# Substitutions in a nanobody directed against HypA

The target was the hydrogenase maturation factor HypA from Eubacteriales.

Target sequence: MRLHEISIMESTIDIVLKKAEECNFKTIRKVTLKIGELSGVMDEALRFAFNELKNYSMLKDAELCIDKIKARAYCKNCDINYDIDHFNKLCPICAGFPAKIVSGYELYLYSIEGE

Starting nanobody, numbered sequentially along the chain: QVQLVESGGALVQPGGSLRLSCAASGFTSDINEMRWYRQAPGKEREWVAAITRIGNYKTYEDSVKGRFTISRDDARNTVYLQMNSLKPEDTAVYYCAALAFALDRKRGILRIYDHWGQGTQVTVSS

Predicted complex (target, then binder):
Amino acid sequence: MRLHEISIMESTIDIVLKKAEECNFKTIRKVTLKIGELSGVMDEALRFAFNELKNYSMLKDAELCIDKIKARAYCKNCDINYDIDHFNKLCPICAGFPAKIVSGYELYLYSIEGE
Amino acid sequence: QVQLVESGGALVQPGGSLRLSCAASGFTSDINEMRWYRQAPGKEREWVAAITRIGNYKTYEDSVKGRFTISRDDARNTVYLQMNSLKPEDTAVYYCAALAFALDRKRGILRIYDHWGQGTQVTVSS
């Protein structure tokens, strides 16, 4: 949702600016988010929001890096990790339900690079 | 440094409820996400729930969805896990984890690192 990603980016930028001030950064060159494939967050909407909101001085030249994290599950019967999506989480070998979701729900600010 | 202490683990009957607490101390303003994990005897540690600072999102592993609720009290620097409709398969040591920033001044990078509590035992026994 466009409003959803705008709210995420506003929250992200607020955190970035606060941490940059605490660390005495003069400029920010890179902001990295980690985002899982099951999070429901659209990369392009986040990039649009970032570009619209970064016109303030510290972020004017900053790059947004989005590290997409594959959605993966673990099948206990077959002792494997395997790729999944919103619609298909069954083991490709035994068609069983996964014992757990290993990754895919991530949504967090991973790093801030500045000087 | 961030330090985490879990509490609230107990012996409960099936169908019962329990609330776990994870109190954070130290540089708590650096915490970006809090997570609950659990580890049953003879099994690998597994993710249960998370609450992020970005957008205050809450996420749950499928088997606990609808039964467990994660919440945060910022004034007390504490994260809770409310566990309802407990089942014997919920028996585990429950761990709190925090993803918190640390500054690498040489590189000008503020990056997330994992911090772990020591765990609290939950036993669901008929």
């Amino acid at each position: 949702m466009r409003l959803h990603e705008i709210s995420i980016m506003e929250s992200t930028i607020d955190i970035v600016l606060k941490k940059a001030e605490e660390c005495n950064f003069k400029t920010i060159r890179k902001v990295t988010l980690k985002i899982g494939e099951l999070s429901g967050v659209m990369d392009e909407a986040l990039r649009f929001a970032f570009n619209e909101l970064k016109n303030y001085s510290m972020l004017k030249d900053a790059e947004l890096c989005i590290d997409k994290i594959k959605a993966r599950a673990y099948c206990k019967n077959c002792d494997i990790n395997y790729d999944i999506d919103h619609f298909n989480k069954l083991c490709p070998i035994c068609a069983g339900f996964p014992a757990k979701i290993v990754s895919g729900y991530e949504l967090y600010l991973y790093s801030i690079e500045g000087e | 440094q961030v330090q985490l202490v879990e509490s609230g683990g107990a012996l409960v009957q099936p169908g019962g409820s329990l609330r776990l607490s994870c109190a954070a101390s130290g540089f708590t303003s650096d915490i970006n996400e809090m997570r609950w994990y659990r580890q049953a005897p003879g099994k690998e540690r597994e993710w249960v729930a998370a609450i992020t600072r970005i957008g205050n999102y809450k996420t749950y592993e499928d088997s606990v969805k609808g039964r467990f609720t994660i919440s945060r009290d910022d004034a007390r620097n504490t994260v809770y896990l409310q566990m309802n409709s407990l089942k014997p398969e919920d028996t585990a040591v429950y761990y709190c984890a925090a993803l918190a920033f640390a500054l690498d001044r040489k590189r000008g990078i503020l990056r997330i690192y994992d911090h772990w509590g020591q765990g609290t035992q939950v036993t669901v026994s008929s």

All structures and binding effects described here were computed, and none was measured.

## I54Y

Applied to the starting nanobody, I54Y yielded a looser predicted binder. In CDR2, Ile54 had rested against target Ile8, Tyr108 and Leu109, whereas tyrosine found no lasting partner. Other contacts also lapsed, including the hydrogen bond from binder Asn32 to the backbone of target Leu109. The ring was probably too large for this hydrophobic site, and the starting design remained the current lead.

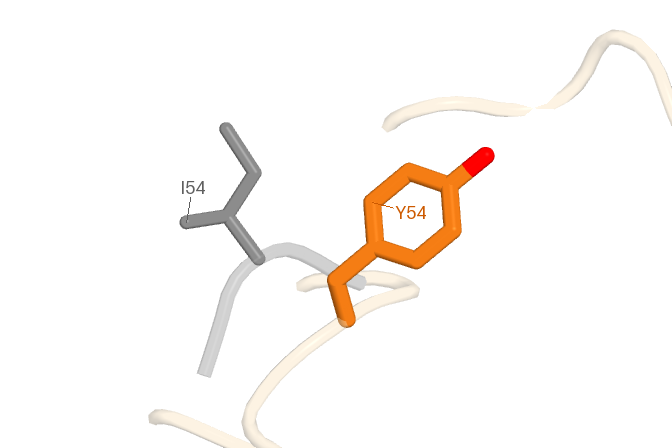
I54Y, with the old binder superposed on the new pose, the old side chain gray and the new one orange; target residues, otherwise blue, are too distant to be drawn. Dashes in these pictures mark polar contacts in a single prediction; a bond that most other predictions lack is treated as absent in the text.

## T59N

The T59N variant was predicted to bind about as well as the current lead. Like threonine, asparagine at this CDR2 position lay against target Tyr105, and it added a hydrogen bond to that residue's backbone. The cost of desolvating the amide may have offset the new bond. Thr59 was retained.

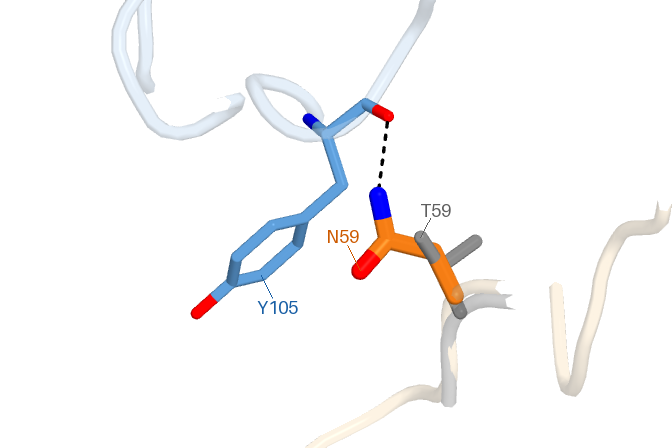
T59N beside target Tyr105.

## I112V

As a result of I112V, predicted affinity increased, and the variant became the current lead. Both residues at this CDR3 position contacted target Tyr108 and Tyr110 and formed a main-chain hydrogen bond with the latter. The contacts therefore did not explain the gain, although a smaller β-branched side chain may have fitted more easily beside the aromatic rings.

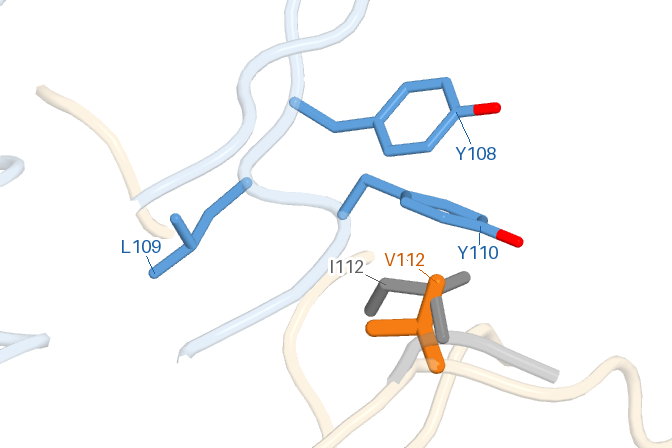
I112V with target Tyr108, Leu109 and Tyr110.

## F101V

The F101V variant was a far weaker predicted binder than the current lead and was discarded. In CDR3, Phe101 had lain against target Lys19 and Leu109. With valine, the nanobody could not be placed reliably, so no new contacts could be assigned. A short side chain presumably could not fill the space occupied by the ring.

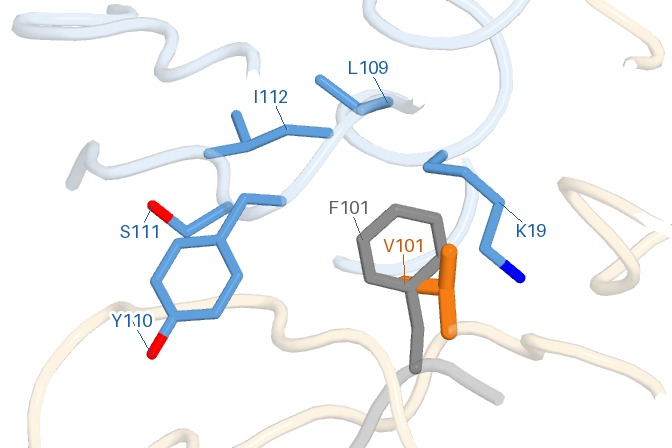
F101V with target Lys19 and Leu109 to Ile112.

## R53S/R107K/V112L

R53S/R107K/V112L appeared to leave predicted affinity lower and was not kept. Ser53 in CDR2 lost the arginine's contact with target Ile15. In CDR3, Lys107 preserved the hydrogen bond from its backbone to target Arg29, and Leu112 kept the partners of valine. The pose shifted, however, breaking the salt bridge between binder Asp30 and target Lys19 and the hydrogen bond between binder Asn32 and target Leu109. This variant alone could not apportion the loss among its substitutions.

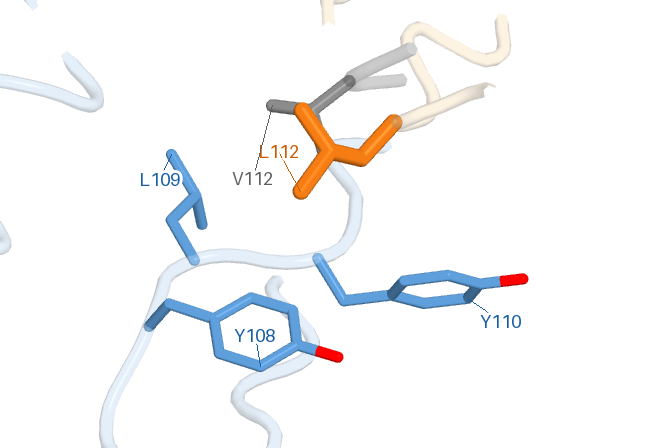
V112L with target Tyr108, Leu109 and Tyr110.

## R111E

Introducing R111E yielded a tighter predicted binder, which became the current lead. Glutamate preserved this CDR3 position's contacts with target Tyr110 and Ser111 and added a hydrogen bond to the tyrosine, while binder Phe101 gained contact with target Ser111. A carboxylate is a good acceptor for a phenolic hydroxyl, which may have contributed.

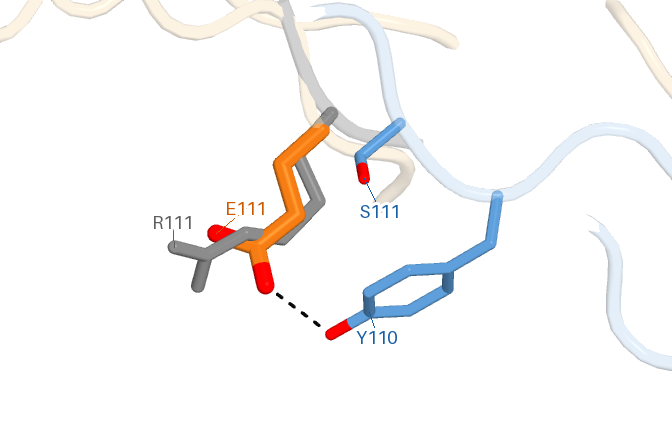
R111E beside target Tyr110 and Ser111.

## S29E

For the S29E variant, modelled binding was about the same, and serine was retained. Ser29 in CDR1 had only grazed target Lys19 and Glu22, and glutamate merely brushed the lysine without forming a salt bridge. Binder Arg53 also came near the similarly charged target Lys18. Position 29 seemed too peripheral for the added charge to matter.

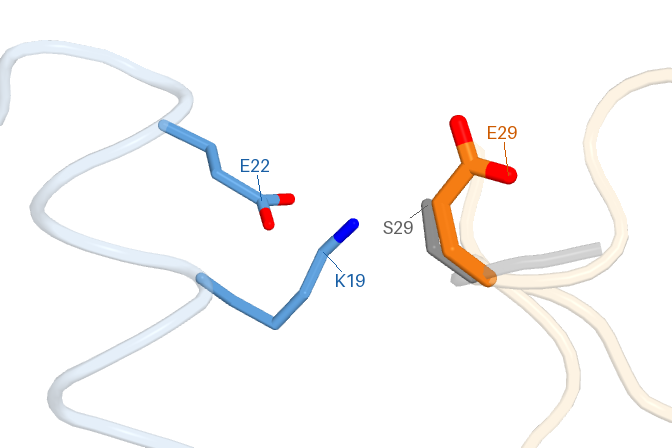
S29E with target Lys19 and Glu22.

## V112L

With V112L alone, computed affinity decreased, so valine stayed. Leucine kept the main-chain bond to target Tyr110 and also reached target Tyr108, which valine no longer contacted in the current lead. However, binder Phe101 lost contact with target Ser111 and Ile112, and binder Lys65 lost its hydrogen bond to target Tyr105. Together with I112V, this suggested that a compact side chain suited the position better than either larger isomer.

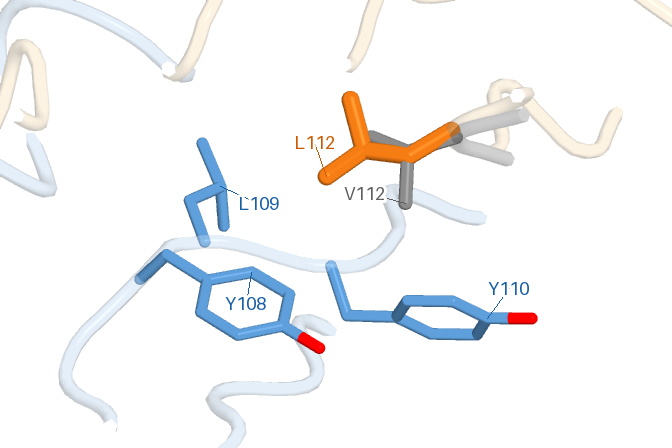
V112L beside target Tyr108, Leu109 and Tyr110.

## G55M/N56D/E111R

The G55M/N56D/E111R variant was a stronger predicted binder than the current lead and replaced it. In CDR2, Met55 kept the backbone hydrogen bond to target Ser11 and extended over target Ser7 and Ile8, while residue 56 had no persistent partner before or after. Binder Arg111 retained the glutamate's contacts, including a hydrogen bond to target Tyr110, so that bond did not require an acidic residue. Binder Phe101 lost contact with target Ser111 and Ile112. The new methionine packing was a plausible source of the gain, but the substitutions were not separated here.

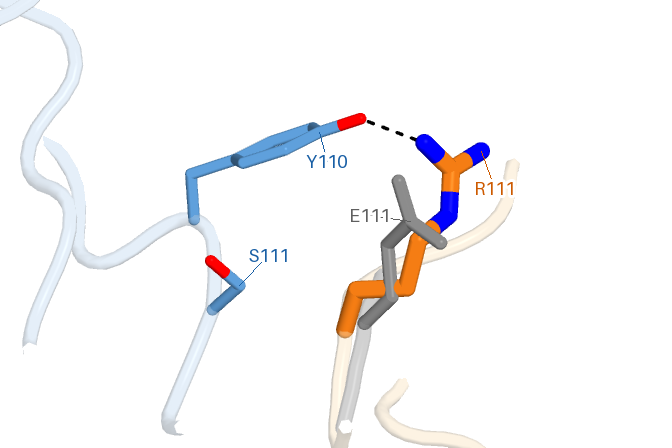
E111R beside target Tyr110 and Ser111.

## M55S

M55S seemed to lower the expected affinity, and methionine was kept. Serine maintained the backbone hydrogen bond to target Ser11 but no longer reached target Ser7 or Ile8. This isolated change supported the inference that a long, nonpolar side chain helped by covering the target helix.

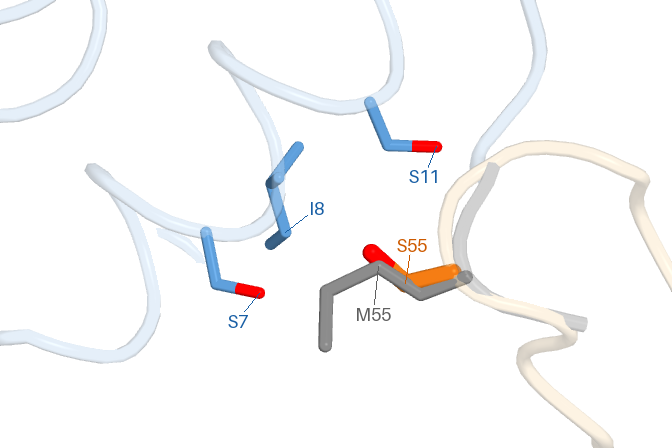
M55S with target Ser7, Ile8 and Ser11.

## M55G/I109K/V112P

Applied to the current lead, M55G/I109K/V112P yielded a far looser predicted binder and was set aside. Binder Gly55 gave up the packing against target Ser7 and Ile8, and binder Pro112, lacking an amide hydrogen, lost the main-chain bond to target Tyr110. Framework Glu61 also parted from target Lys100 and Ile101. New salt bridges, from CDR3 Lys109 to target Glu113 and from framework Glu44 to target Lys100, evidently did not compensate, although individual contributions remained unresolved.

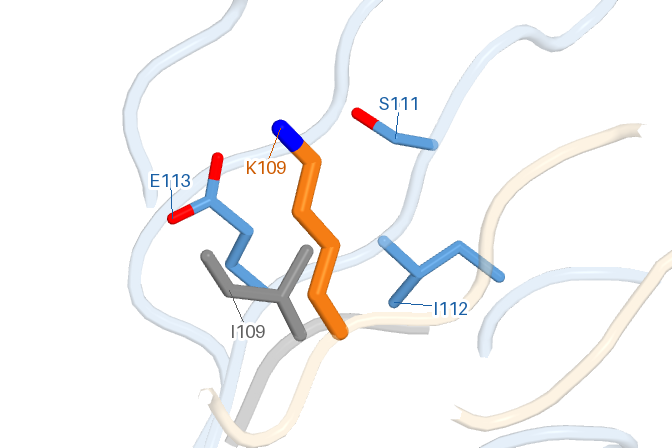
I109K with target Ser111, Ile112 and Glu113.

## F101I

The F101I variant was predicted to bind far worse and was not adopted. Isoleucine still met target Lys19 but contacted target Ile112 in place of Leu109. Nearby, binder Leu103 lost its hold on target Cys23 and Phe25. As with valine, a β-branched aliphatic residue seemed a poor replacement for the ring, which may also have helped to position the rest of CDR3.

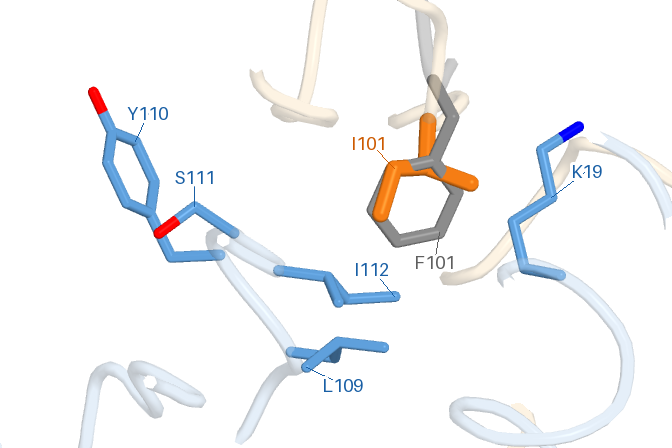
F101I with target Lys19 and Leu109 to Ile112.

## L110I

Following L110I, predicted affinity held, and the current lead was unchanged. Isoleucine at this CDR3 position kept the leucine's contacts with target Lys19, Cys23 and Ile112, including the main-chain bond to the last, and also reached target Phe25. This largely hydrophobic patch apparently accommodated either isomer.

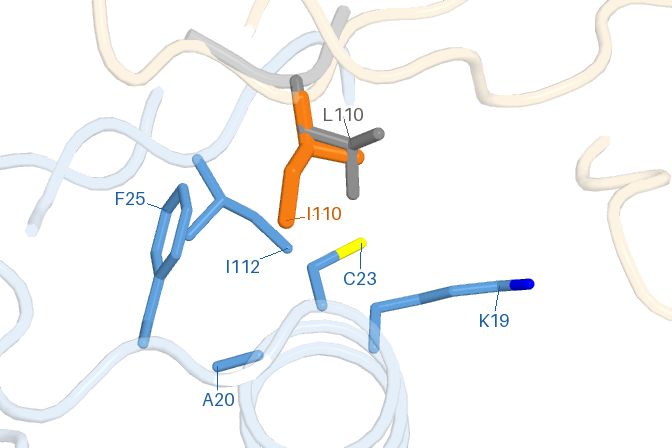
L110I among target Lys19, Ala20, Cys23, Phe25 and Ile112.

## D30N

The D30N variant was essentially no different from the current lead in predicted binding, and aspartate stayed. In CDR1, Asp30 had formed a salt bridge with target Lys19 while lying near the negative charge of target Glu22. Asparagine hydrogen-bonded to the lysine instead, as did the backbone of binder Ser29. Lost attraction and relieved repulsion may have roughly cancelled.

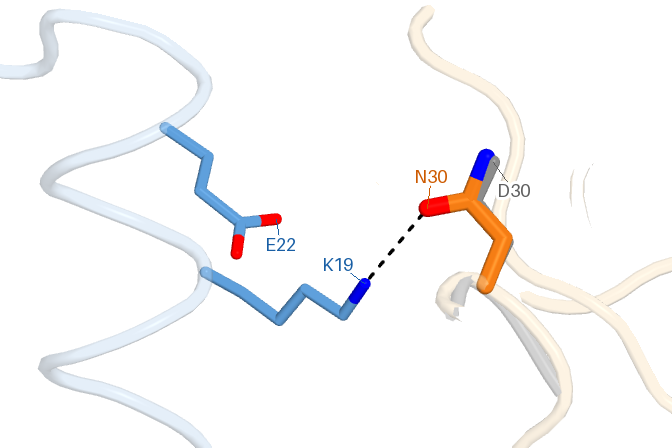
D30N with target Lys19 and Glu22.

## R53W/I54S/M55Q

R53W/I54S/M55Q appeared to leave computed affinity far lower and was rejected. Binder Arg53 had only skimmed target Ser11 and Ile15, and tryptophan made no consistent contact. Binder Ser54 lost the isoleucine's packing against target Ile8 and Tyr108, while binder Gln55 lost both the methionine's packing and its backbone bond to target Ser11. Removing adjacent hydrophobic side chains probably released this part of CDR2, though no substitution could be singled out.

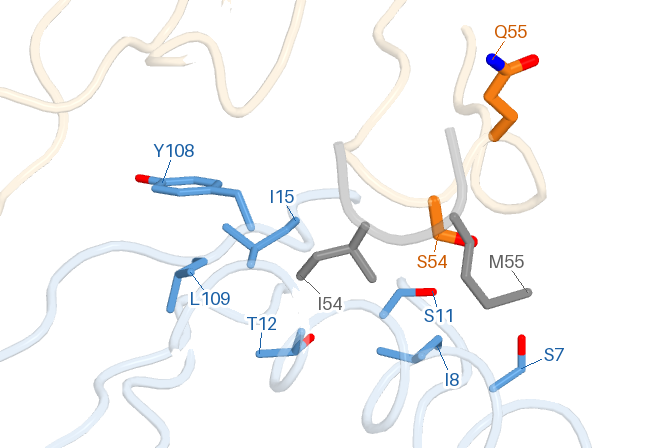
I54S and M55Q with target residues including Ser7, Ile8, Ser11 and Tyr108.

## F101M/G108E/L110V

Introducing F101M/G108E/L110V into CDR3 yielded a looser predicted binder, which was not carried forward. Binder Met101 kept the ring's contacts with target Lys19 and Leu109 and added target Ile112. Binder Val110 exchanged side-chain contact with target Ile112 for Phe25 but kept its main-chain bond. Binder Glu108 formed a salt bridge with target Arg29 yet approached the acidic target Glu115, and the backbone of binder Arg107 lost its bond to that arginine. Either the altered packing or the added charge could have been responsible.

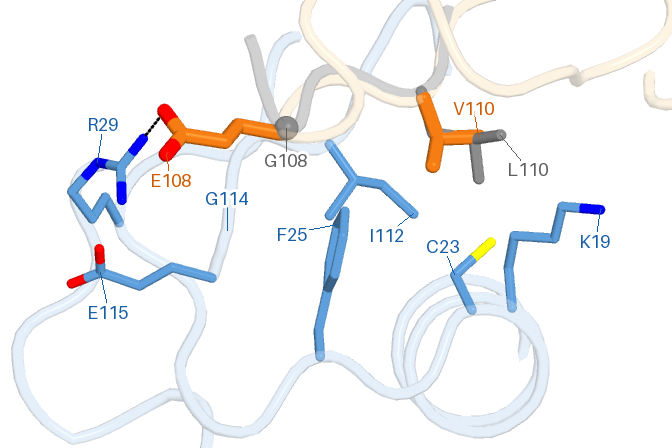
L110V and G108E with target residues including Cys23, Phe25, Arg29, Ile112 and Glu115.

## I54T/Y57F/L110H

The I54T/Y57F/L110H variant was expected to bind far worse and was discarded. No dependable arrangement of the complex emerged. In the current lead, binder Ile54 had contacted target Ile8 and Tyr108, binder Tyr57 had met target Leu107, and binder Leu110 had covered target Lys19, Cys23 and Ile112. Placing polar residues at hydrophobic sites in both CDR2 and CDR3 may have undermined the interface, while the effect of removing the tyrosine hydroxyl remained unknown.

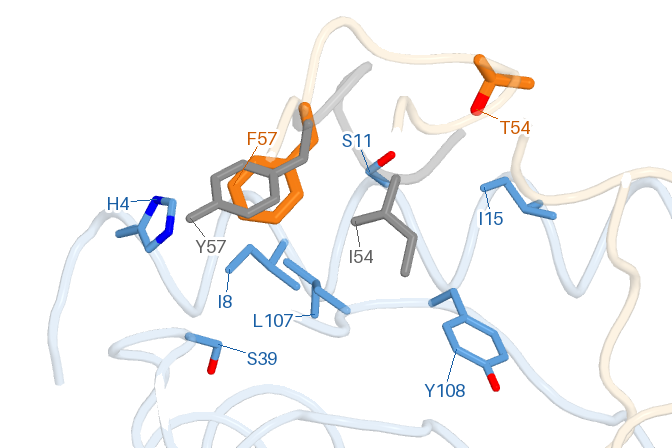
I54T and Y57F, with the variant superposed on the earlier pose, near target residues including His4, Ile8, Leu107 and Tyr108.

## I112V/G55M/N56D and the preferences of HypA

The best design overall differed from the start by G55M/N56D/I112V, position 111 having returned to arginine. It was predicted to bind far better than the starting nanobody, and its interface was modelled with confidence.

Final sequence: QVQLVESGGALVQPGGSLRLSCAASGFTSDINEMRWYRQAPGKEREWVAAITRIMDYKTYEDSVKGRFTISRDDARNTVYLQMNSLKPEDTAVYYCAALAFALDRKRGILRVYDHWGQGTQVTVSS

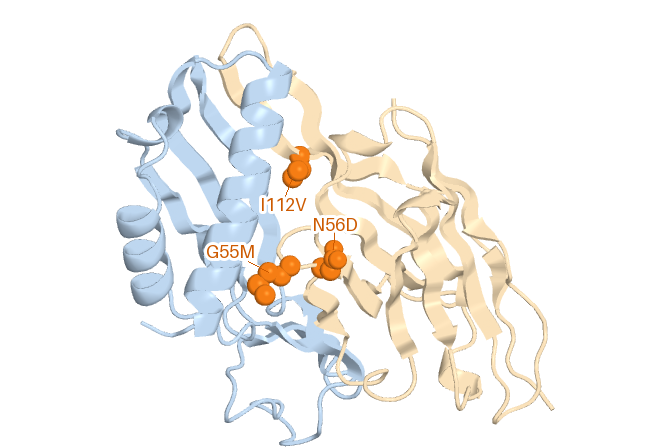
The final complex, with HypA pale blue, the nanobody pale orange and the side chains that differ from the start as orange spheres.

The predictions favored a binder that paired its CDR3 backbone, at positions 108, 110 and 112, with target Gly114, Ile112 and Tyr110, and surrounded that pairing with well-fitted hydrophobic side chains. In CDR3 these were phenylalanine at 101, leucine or isoleucine at 110, and the compact valine at 112. In CDR2 they were isoleucine at 54 and methionine at 55, both against target Ile8. Glutamate outranked arginine at binder position 111 when compared alone, but was never examined alongside Met55 and Asp56.

The polar exchanges tried at binder positions 29, 30 and 59 made little predicted difference, and added salt bridges did not rescue variants with other disruptions. The predictions disfavored β-branched residues at 101, tyrosine at 54, serine at 55 and leucine at 112, as well as combinations that put proline in the paired backbone or polar residues at the hydrophobic sites.